# Antibody Fv variants against a stramenopile ADF-H domain protein

Target sequence: MSSGVGVDDEVITQFNDFKLKRAPHDFRYFIYKIEDDSQIVIESTGPSSESYQDMADKLAQITNDCRYALVDLDLTTKDGRPTSKIVFLSWSPDTARIKSKMLYASSKEAIKRVLMGVGIHLTATDASELSLESIEDGVAKFL

Starting Fv: VH: QITLKESGPTLVKPTQTLTLTCTFSGFSISSPDIWPSWIRQPPGKALEWLASIFFNDFKVYNPSLKSRLTVTKDTSKNQVVLTMTNMDPVDTATYYCARENNEGMDYWGQGTLVTVSS VL: DIQMTQSPSSLSTSVGDRVTITCRASQDINQYVAWYQQKPGKAPKLLIYDASNLKSGVASRFSGSGSGTDFTFTISSLQPEDVATYFCQQDFFLEDTFGQGTKLEIK

Backbone model:
Amino acid sequence: MSSGVGVDDEVITQFNDFKLKRAPHDFRYFIYKIEDDSQIVIESTGPSSESYQDMADKLAQITNDCRYALVDLDLTTKDGRPTSKIVFLSWSPDTARIKSKMLYASSKEAIKRVLMGVGIHLTATDASELSLESIEDGVAKFL
Amino acid sequence: QITLKESGPTLVKPTQTLTLTCTFSGFSISSPDIWPSWIRQPPGKALEWLASIFFNDFKVYNPSLKSRLTVTKDTSKNQVVLTMTNMDPVDTATYYCARENNEGMDYWGQGTLVTVSS
Amino acid sequence: DIQMTQSPSSLSTSVGDRVTITCRASQDINQYVAWYQQKPGKAPKLLIYDASNLKSGVASRFSGSGSGTDFTFTISSLQPEDVATYFCQQDFFLEDTFGQGTKLEIK
């Protein structure tokens, strides 16, 4: 099911740099929104000096609408080595207008299509599901 | 210029099926940010929402009337059709179509009075 | 099913008076209330959305407030052209629900 919502060219351009860790778009995360119910745009970014929790705190303050996010998540492998994974996150809070949740759910494939190579897709509906622990548990299912 | 126009019969007999058409001008009913809605108002009484149809053809009906209602759209004609079965005199009302978006119902048709009687 | 209980059902007051109409939702609907004006023989007109946002072209004497379950619509100084029936409507759920209406008259 598709909403017909488009994706802003900057989403694609900055994603390519992000994936390759090229300045000035070597961010920790992006937060995306649907602008005027017609196009997915970059709402905000966080530099590499910020953490997952900094992004989660921003998302948790949005209780009346949905967002998408993309984050470079620092992880530890089972044998103790540092690694990282790019995670796509749908923020769909239970307090958001149901029509907004439907629009974001139906637009998700449009943005996923341009974010090539991101294999981990998670959804959070409240602050507890945004916790680093919950996200790490969700990511472990894809590893 | 955005306009909405209801059309259909103004008199139906009890047990008959009512079919109303709304023709939209000035915007496309395929837009993801709008959803056509039907509302009725019995004379001197409150507004009662009946149904909405969304861009992805998803339909929502008033639960108390759901078994009697069908809403469909024809995007090539920019029209939405409401069908209501087993009409009864208590269904006598003015029937409106409206454009609903994230602000509310910002444009309404003029309405059509449908009388249900022998 | 969500209920929208509007009060008063009718109100008669004088030109220049402050008018207040309330609407209570049976469930938390955050801020998702719209207010409509309906003059006799006419379709409703949207005045306020998301509880407090004035629709473009609507006179500044109209305002709204509230969140959660309790919402208020205000006319700061009643004008003769404001004689109408006023409806609240919740817009949080996929189903739409209108209040019963408030008929406003001038003494």

The target is an ADF-H domain-containing protein from Stramenopiles, and the sequence shown may be a single domain of it. All structures and effects on binding here are computed, not measured. Binder residues are marked HC (heavy chain) or LC (light chain) and numbered sequentially along each chain. Unmarked residues belong to the target.

The site centres on target Arg97, Ile98 and Lys99, where a loop enters a helix. In the starting model, LC Asp50 and LC Asp91 form salt bridges with Arg97, while HC Glu100, LC Asp91 and LC Asp96 pair with Lys99. HC Trp35, HC Phe54 and HC Phe55 lie along the helix from Lys99 to Ser106, and CDR-H1 reaches target Ser3, Val5 and Asp37.

Each candidate is built on, and compared with, the current lead, which is initially the starting Fv.

## Candidate 1: HC p.Trp35Gly and LC p.Gln31Glu

Combining HC p.Trp35Gly with LC p.Gln31Glu is expected to reduce affinity. In the current lead, HC Trp35 in CDR-H1 rests against target Lys99, and LC Gln31 in CDR-L1 grazes Asn64. The candidate cannot be placed reliably on the target, so its contacts are unknown. Loss of the large indole ring is a plausible cause, although this pair does not separate the two effects. Neither change is kept.

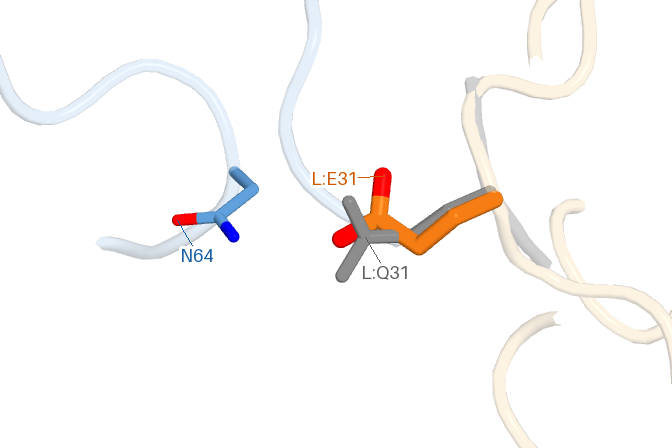
LC p.Gln31Glu near target Asn64, with the candidate laid onto the earlier design's pose, the old side chain in gray, the new one in orange and the target residue in blue. The close-ups each come from a single predicted structure, whose polar contacts are dashed; the text counts only contacts that most of the models share.

## Candidate 2: HC p.Asp33Thr

HC p.Asp33Thr is expected to enhance affinity. The original CDR-H1 aspartate lies against target Asp37, whereas threonine hydrogen-bonds to the backbone of Asp36. Nearby, HC Ser31 gains a hydrogen bond to Ser38. Target Glu35, Asp36 and Asp37 form an acidic stretch, so the benefit probably comes from exchanging a repelled carboxylate for a neutral hydrogen-bond donor. This candidate becomes the current lead.

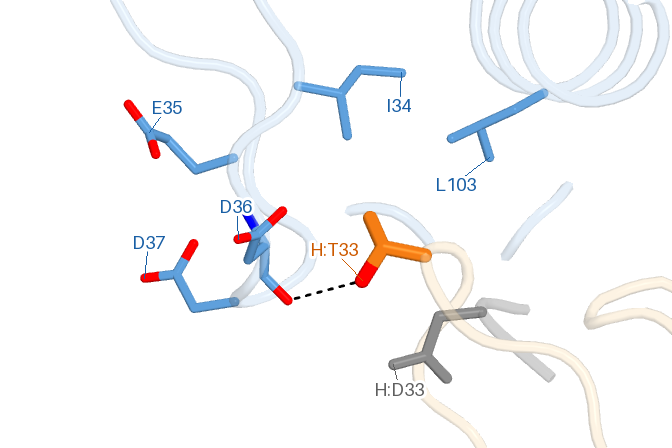
HC p.Asp33Thr with target Ile34, Glu35, Asp36, Asp37 and Leu103.

## Candidate 3: LC p.Asp91Pro and LC p.Leu94Phe

With LC p.Asp91Pro and LC p.Leu94Phe, both in CDR-L3, the Fv scores below the current lead. LC Asp91 forms salt bridges with target Arg97 and Lys99, plus a backbone hydrogen bond to Arg97. Proline, which has neither a charge nor an amide hydrogen, only brushes these residues. LC Phe94 preserves the leucine's contacts with Ile98 and Lys99 and also reaches Met102. The lost charge pairing likely outweighs the added packing, and both changes are dropped.

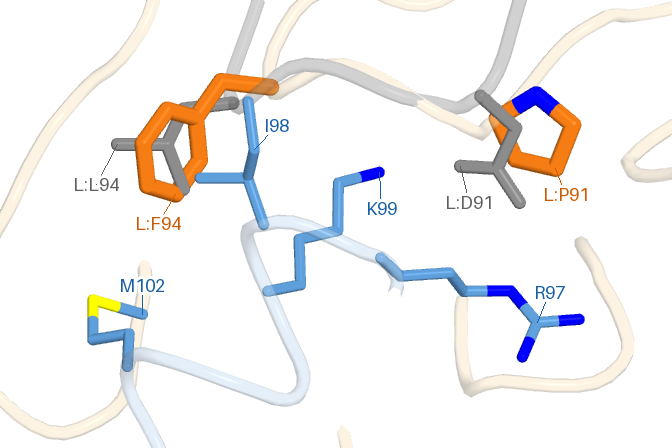
LC p.Leu94Phe and LC p.Asp91Pro with target Arg97, Ile98, Lys99 and Met102.

## Candidate 4: HC p.Pro32His and LC p.Phe92Leu

The pairing of HC p.Pro32His and LC p.Phe92Leu is predicted to be harmful. HC Pro32 sits against target Ser3, Val5, Ser38 and Leu103. Histidine keeps these neighbours, adds Gly4, and hydrogen-bonds to Ser38 and the Ser3 backbone. In CDR-L3, LC Phe92 lies on Arg97 and shares a backbone hydrogen bond with Ile98, while leucine makes only glancing contact there.

Elsewhere, HC Ser31 gains a bond to the Asp36 backbone and LC Phe93 settles against Ile98. The looser hold on Arg97 and Ile98 may outweigh these gains, or histidine may crowd its site. The current lead is retained.

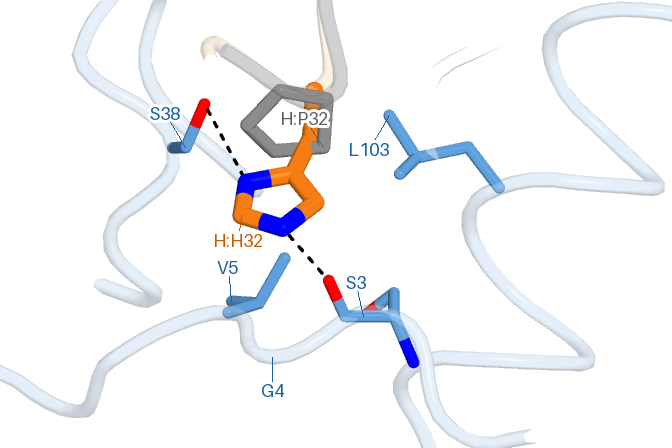
HC p.Pro32His with target Ser3, Gly4, Val5, Ser38 and Leu103.

## Candidate 5: LC p.Asp91Lys and LC p.Leu94Val

Together, LC p.Asp91Lys and LC p.Leu94Val are expected to reduce affinity sharply. No dependable model of this complex emerges. In the current lead, LC Asp91 pairs with target Arg97 and Lys99, so a lysine would presumably turn attraction into repulsion. The shorter valine may also give up some of the packing of LC Leu94 against Ile98 and Lys99. Neither change is carried forward.

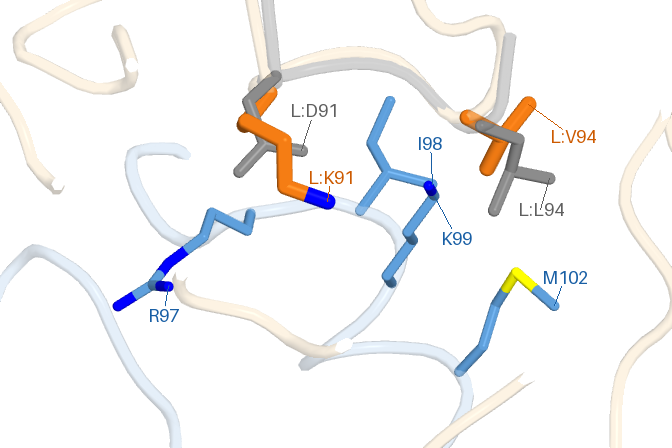
LC p.Leu94Val and LC p.Asp91Lys with target Arg97, Ile98, Lys99 and Met102.

## Candidate 6: HC p.Phe55Tyr and LC p.Phe92Lys

HC p.Phe55Tyr with LC p.Phe92Lys is predicted to be harmless, though without benefit. HC Phe55 in CDR-H2 contacts target Ser3, Leu103 and Ser106. Tyrosine stays on Leu103 and hydrogen-bonds to Ser106. LC Lys92 loses the ring's packing against Arg97 but retains the backbone bond with Ile98. That bond is absent with leucine in candidate 4, which suggests it may matter more than the ring, although both comparisons involve a second change. The current lead stands.

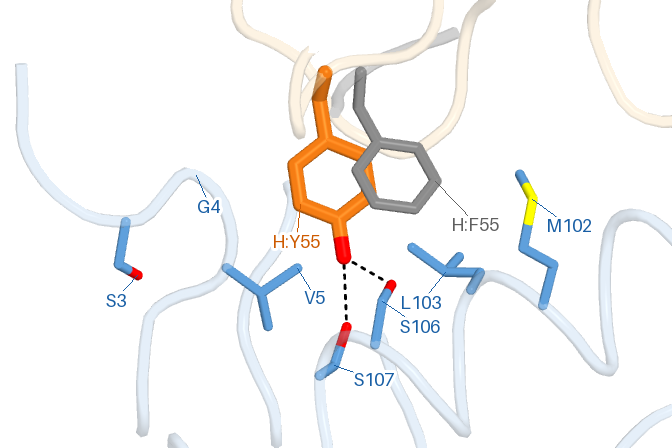
HC p.Phe55Tyr with target Ser3, Gly4, Val5, Met102, Leu103, Ser106 and Ser107.

## Candidate 7: HC p.Phe58Leu and LC p.Asp50Glu

The candidate carrying HC p.Phe58Leu and LC p.Asp50Glu scores about level with the current lead. HC Phe58 in CDR-H2 leans on target Met102, which leucine scarcely reaches. In CDR-L2, the longer LC Glu50 maintains the salt bridge with Arg97 and adds a hydrogen bond to Asn64. Each change may be neutral, or a small loss may cancel a small gain. Neither is adopted.

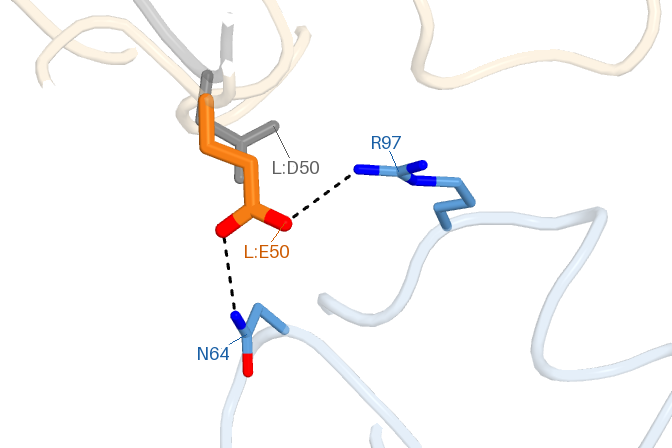
LC p.Asp50Glu with target Asn64 and Arg97.

## Candidate 8: HC p.Pro32Ala and LC p.Phe93Tyr

Introducing HC p.Pro32Ala and LC p.Phe93Tyr is expected to help. Alanine gives up the proline's contacts with target Ser3, Val5 and Leu103, but remains against Ser38 and forms a backbone hydrogen bond to it. HC Phe55 loses contact with Ser106. LC Tyr93, like the phenylalanine before it, only skims Ile98 and Lys99. Replacing proline frees a backbone amide and relaxes the loop, which may explain the gain, but the tyrosine could also contribute. Both changes enter the current lead.

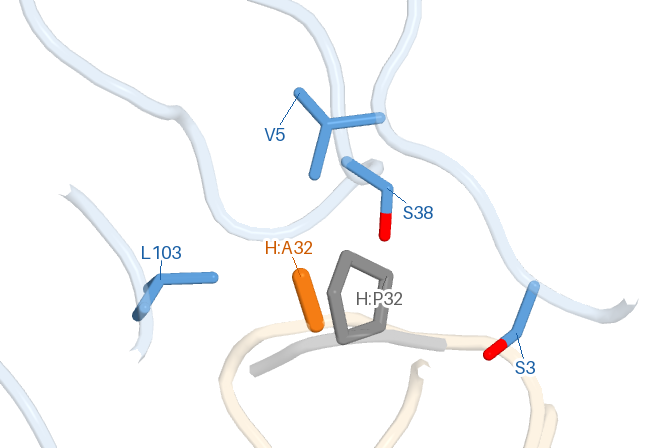
HC p.Pro32Ala with target Ser3, Val5, Ser38 and Leu103.

## Candidate 9: HC p.Ala32Gln and HC p.Glu103Ala

HC p.Ala32Gln plus HC p.Glu103Ala scores far below the current lead. Glutamine keeps the alanine's interactions with target Ser38, touches Val5 and hydrogen-bonds to Ser107. At HC position 103 in CDR-H3, neither residue has a lasting target contact. The contacts do not explain the drop; crowding in CDR-H1 or an indirect role for HC Glu103 are possibilities. Both changes are discarded.

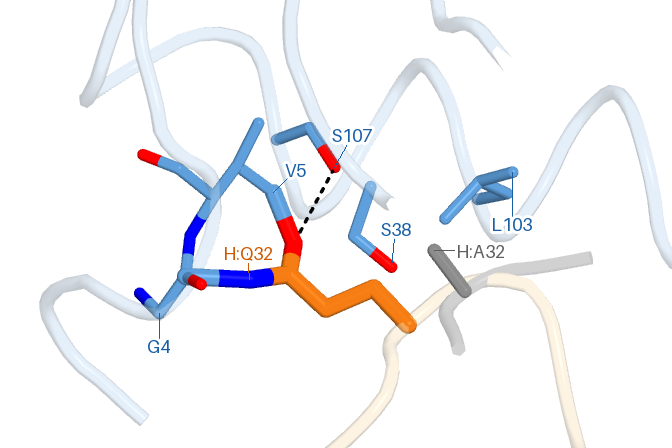
HC p.Ala32Gln with target Gly4, Val5, Ser38, Leu103 and Ser107.

## Candidate 10: HC p.Trp35Gly

On its own, HC p.Trp35Gly is expected to hurt substantially. Tryptophan lies against target Lys99, whereas glycine makes no stable contact. Backbone hydrogen bonds from HC Ala32 to Ser38 and from LC Asp91 to Arg97 also disappear. New packing of HC Ile34 against Lys99, and of HC Phe55 against Met102 and Ser106, does not compensate. The indole probably both covers the lysine's aliphatic stem and supports the surrounding loops. The current lead keeps HC Trp35.

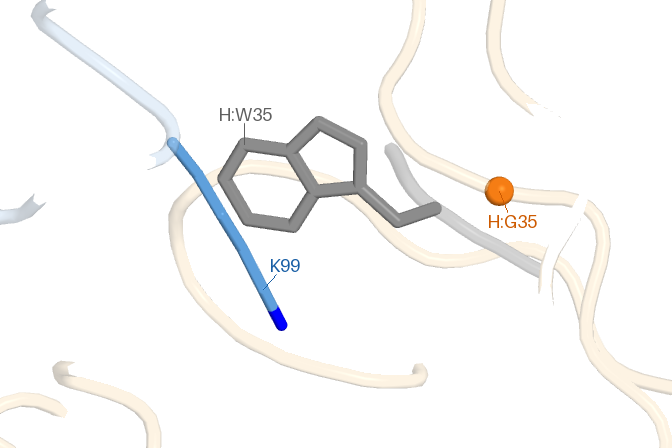
HC p.Trp35Gly with target Lys99.

## Candidate 11: LC p.Ile29Val and LC p.Asn30Ile

The adjacent CDR-L1 changes LC p.Ile29Val and LC p.Asn30Ile are predicted to be helpful. LC position 29 has no persistent target contact before or after. LC Asn30 grazes target Asp94 and Thr95, and isoleucine grazes only Thr95. In CDR-L3, LC Asp91 gains packing against Arg97 but loses its salt bridge with Lys99, while LC Phe92 gains contact with Ala96. The effect therefore seems indirect, perhaps a small reseating of the light-chain loops, and cannot be assigned to either change. This candidate becomes the current lead.

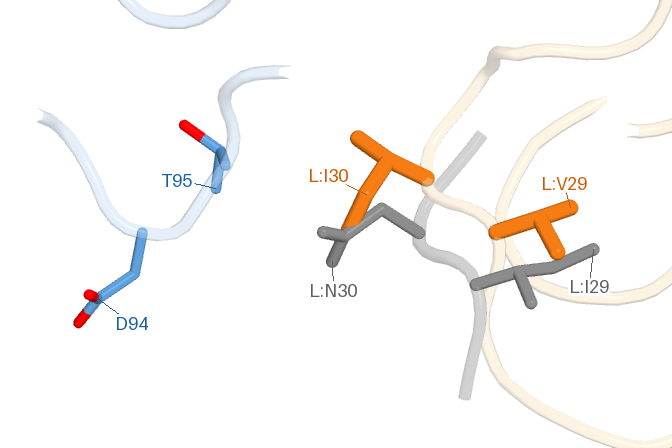
LC p.Asn30Ile and LC p.Ile29Val with target Asp94 and Thr95.

## Candidate 12: LC p.Gln31Glu

LC p.Gln31Glu alone is expected to leave affinity about unchanged. Both side chains make only marginal contact with target Asn64, consistent with a tolerant position at the rim. LC Tyr32 gains packing against Thr95 and LC Leu94 against Met102, without evident benefit. Although the background differs, this result and candidate 10 point to tryptophan loss as the liability in candidate 1. The change is not kept.

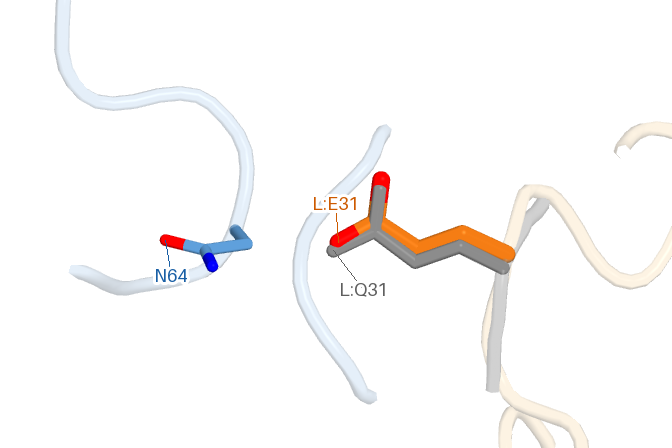
LC p.Gln31Glu with target Asn64.

## Candidate 13: HC p.Ser31Thr and HC p.Thr33Pro

HC p.Ser31Thr and HC p.Thr33Pro are jointly expected to hurt. HC Ser31 hydrogen-bonds to target Ser38, which threonine hardly contacts. HC Pro33 rests on Asp36 but cannot donate the hydrogen bond that HC Thr33 makes to its backbone. LC Leu94 gains contact with Met102. Losing these polar links from CDR-H1 is the likely cost, and the current lead is unchanged.

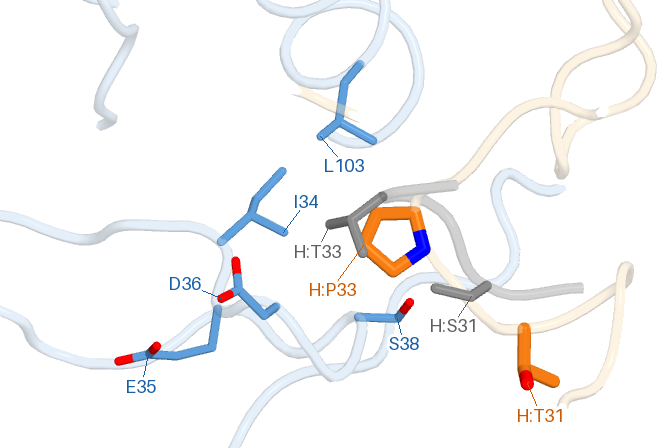
HC p.Thr33Pro and HC p.Ser31Thr with target Ile34, Glu35, Asp36, Ser38 and Leu103.

## Candidate 14: HC p.Ser30Asn and HC p.Trp35Gly

An Fv with HC p.Ser30Asn and HC p.Trp35Gly scores below the current lead. HC position 30 trades faint contact with target Ser3 and Gly4 for equally faint contact with Ser38. Glycine again removes the packing against Lys99, and HC Thr33 loses its bond to the Asp36 backbone. New packing appears between HC Ala32 and Ser38, LC Tyr32 and Thr95, and LC Leu94 and Met102. Given candidate 10, the missing tryptophan probably dominates. Neither change is retained.

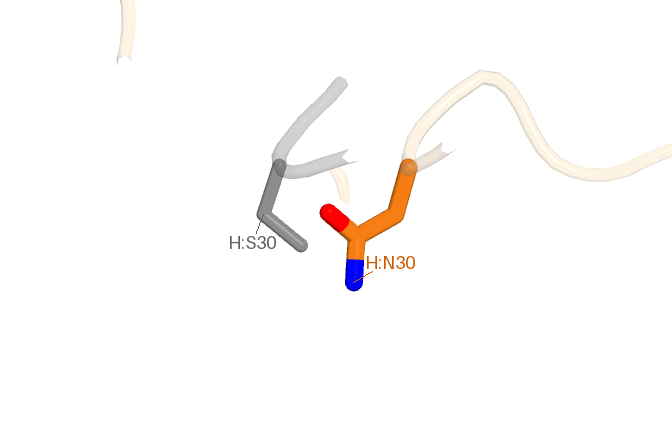
HC p.Ser30Asn, with no target residue close enough to be drawn.

## Final design

Candidate 11 is the best overall and scores far above the starting Fv. It carries HC p.Pro32Ala, HC p.Asp33Thr, LC p.Ile29Val, LC p.Asn30Ile and LC p.Phe93Tyr. Its interface is predicted with moderate confidence.

Final Fv: VH: QITLKESGPTLVKPTQTLTLTCTFSGFSISSATIWPSWIRQPPGKALEWLASIFFNDFKVYNPSLKSRLTVTKDTSKNQVVLTMTNMDPVDTATYYCARENNEGMDYWGQGTLVTVSS VL: DIQMTQSPSSLSTSVGDRVTITCRASQDVIQYVAWYQQKPGKAPKLLIYDASNLKSGVASRFSGSGSGTDFTFTISSLQPEDVATYFCQQDFYLEDTFGQGTKLEIK

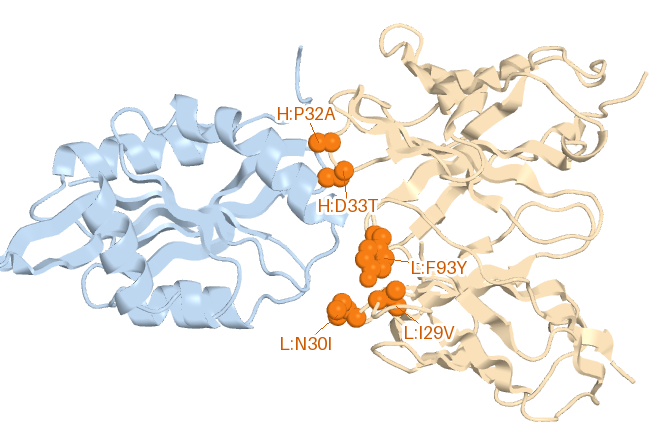
The whole final complex, with the target in pale blue, the binder in pale orange and side chains that differ from the start as orange spheres.

## What the target wants from a binder

The predictions favor carboxylates around the target's basic residues: LC Asp50 and LC Asp91 for Arg97, and HC Glu100 and LC Asp96 for Lys99. Aromatic rings flank these pairs, with LC Tyr32 against Arg97 and HC Trp35, the best-supported requirement, against Lys99. Backbone hydrogen bonds from HC Asn102 to Arg97 and from LC Phe92 to Ile98 secure the same segment. Hydrophobic LC Leu94, HC Phe54, HC Phe55 and HC Phe58 cover the helix from Ile98 to Leu103.

Beside target Asp36 to Ser38, the models prefer small, neutral residues that hydrogen-bond through side chain or backbone, namely HC Ser31, HC Ala32 and HC Thr33. Conservative changes appear tolerated at LC position 31 and, in the pairs tested, at LC position 50 and HC positions 55 and 58.

The predictions disfavor glycine at HC position 35 and aspartate at HC position 33. Paired changes also argue, less directly, against proline or lysine at LC position 91, proline at HC position 33, and histidine or glutamine at HC position 32, even where these add contacts.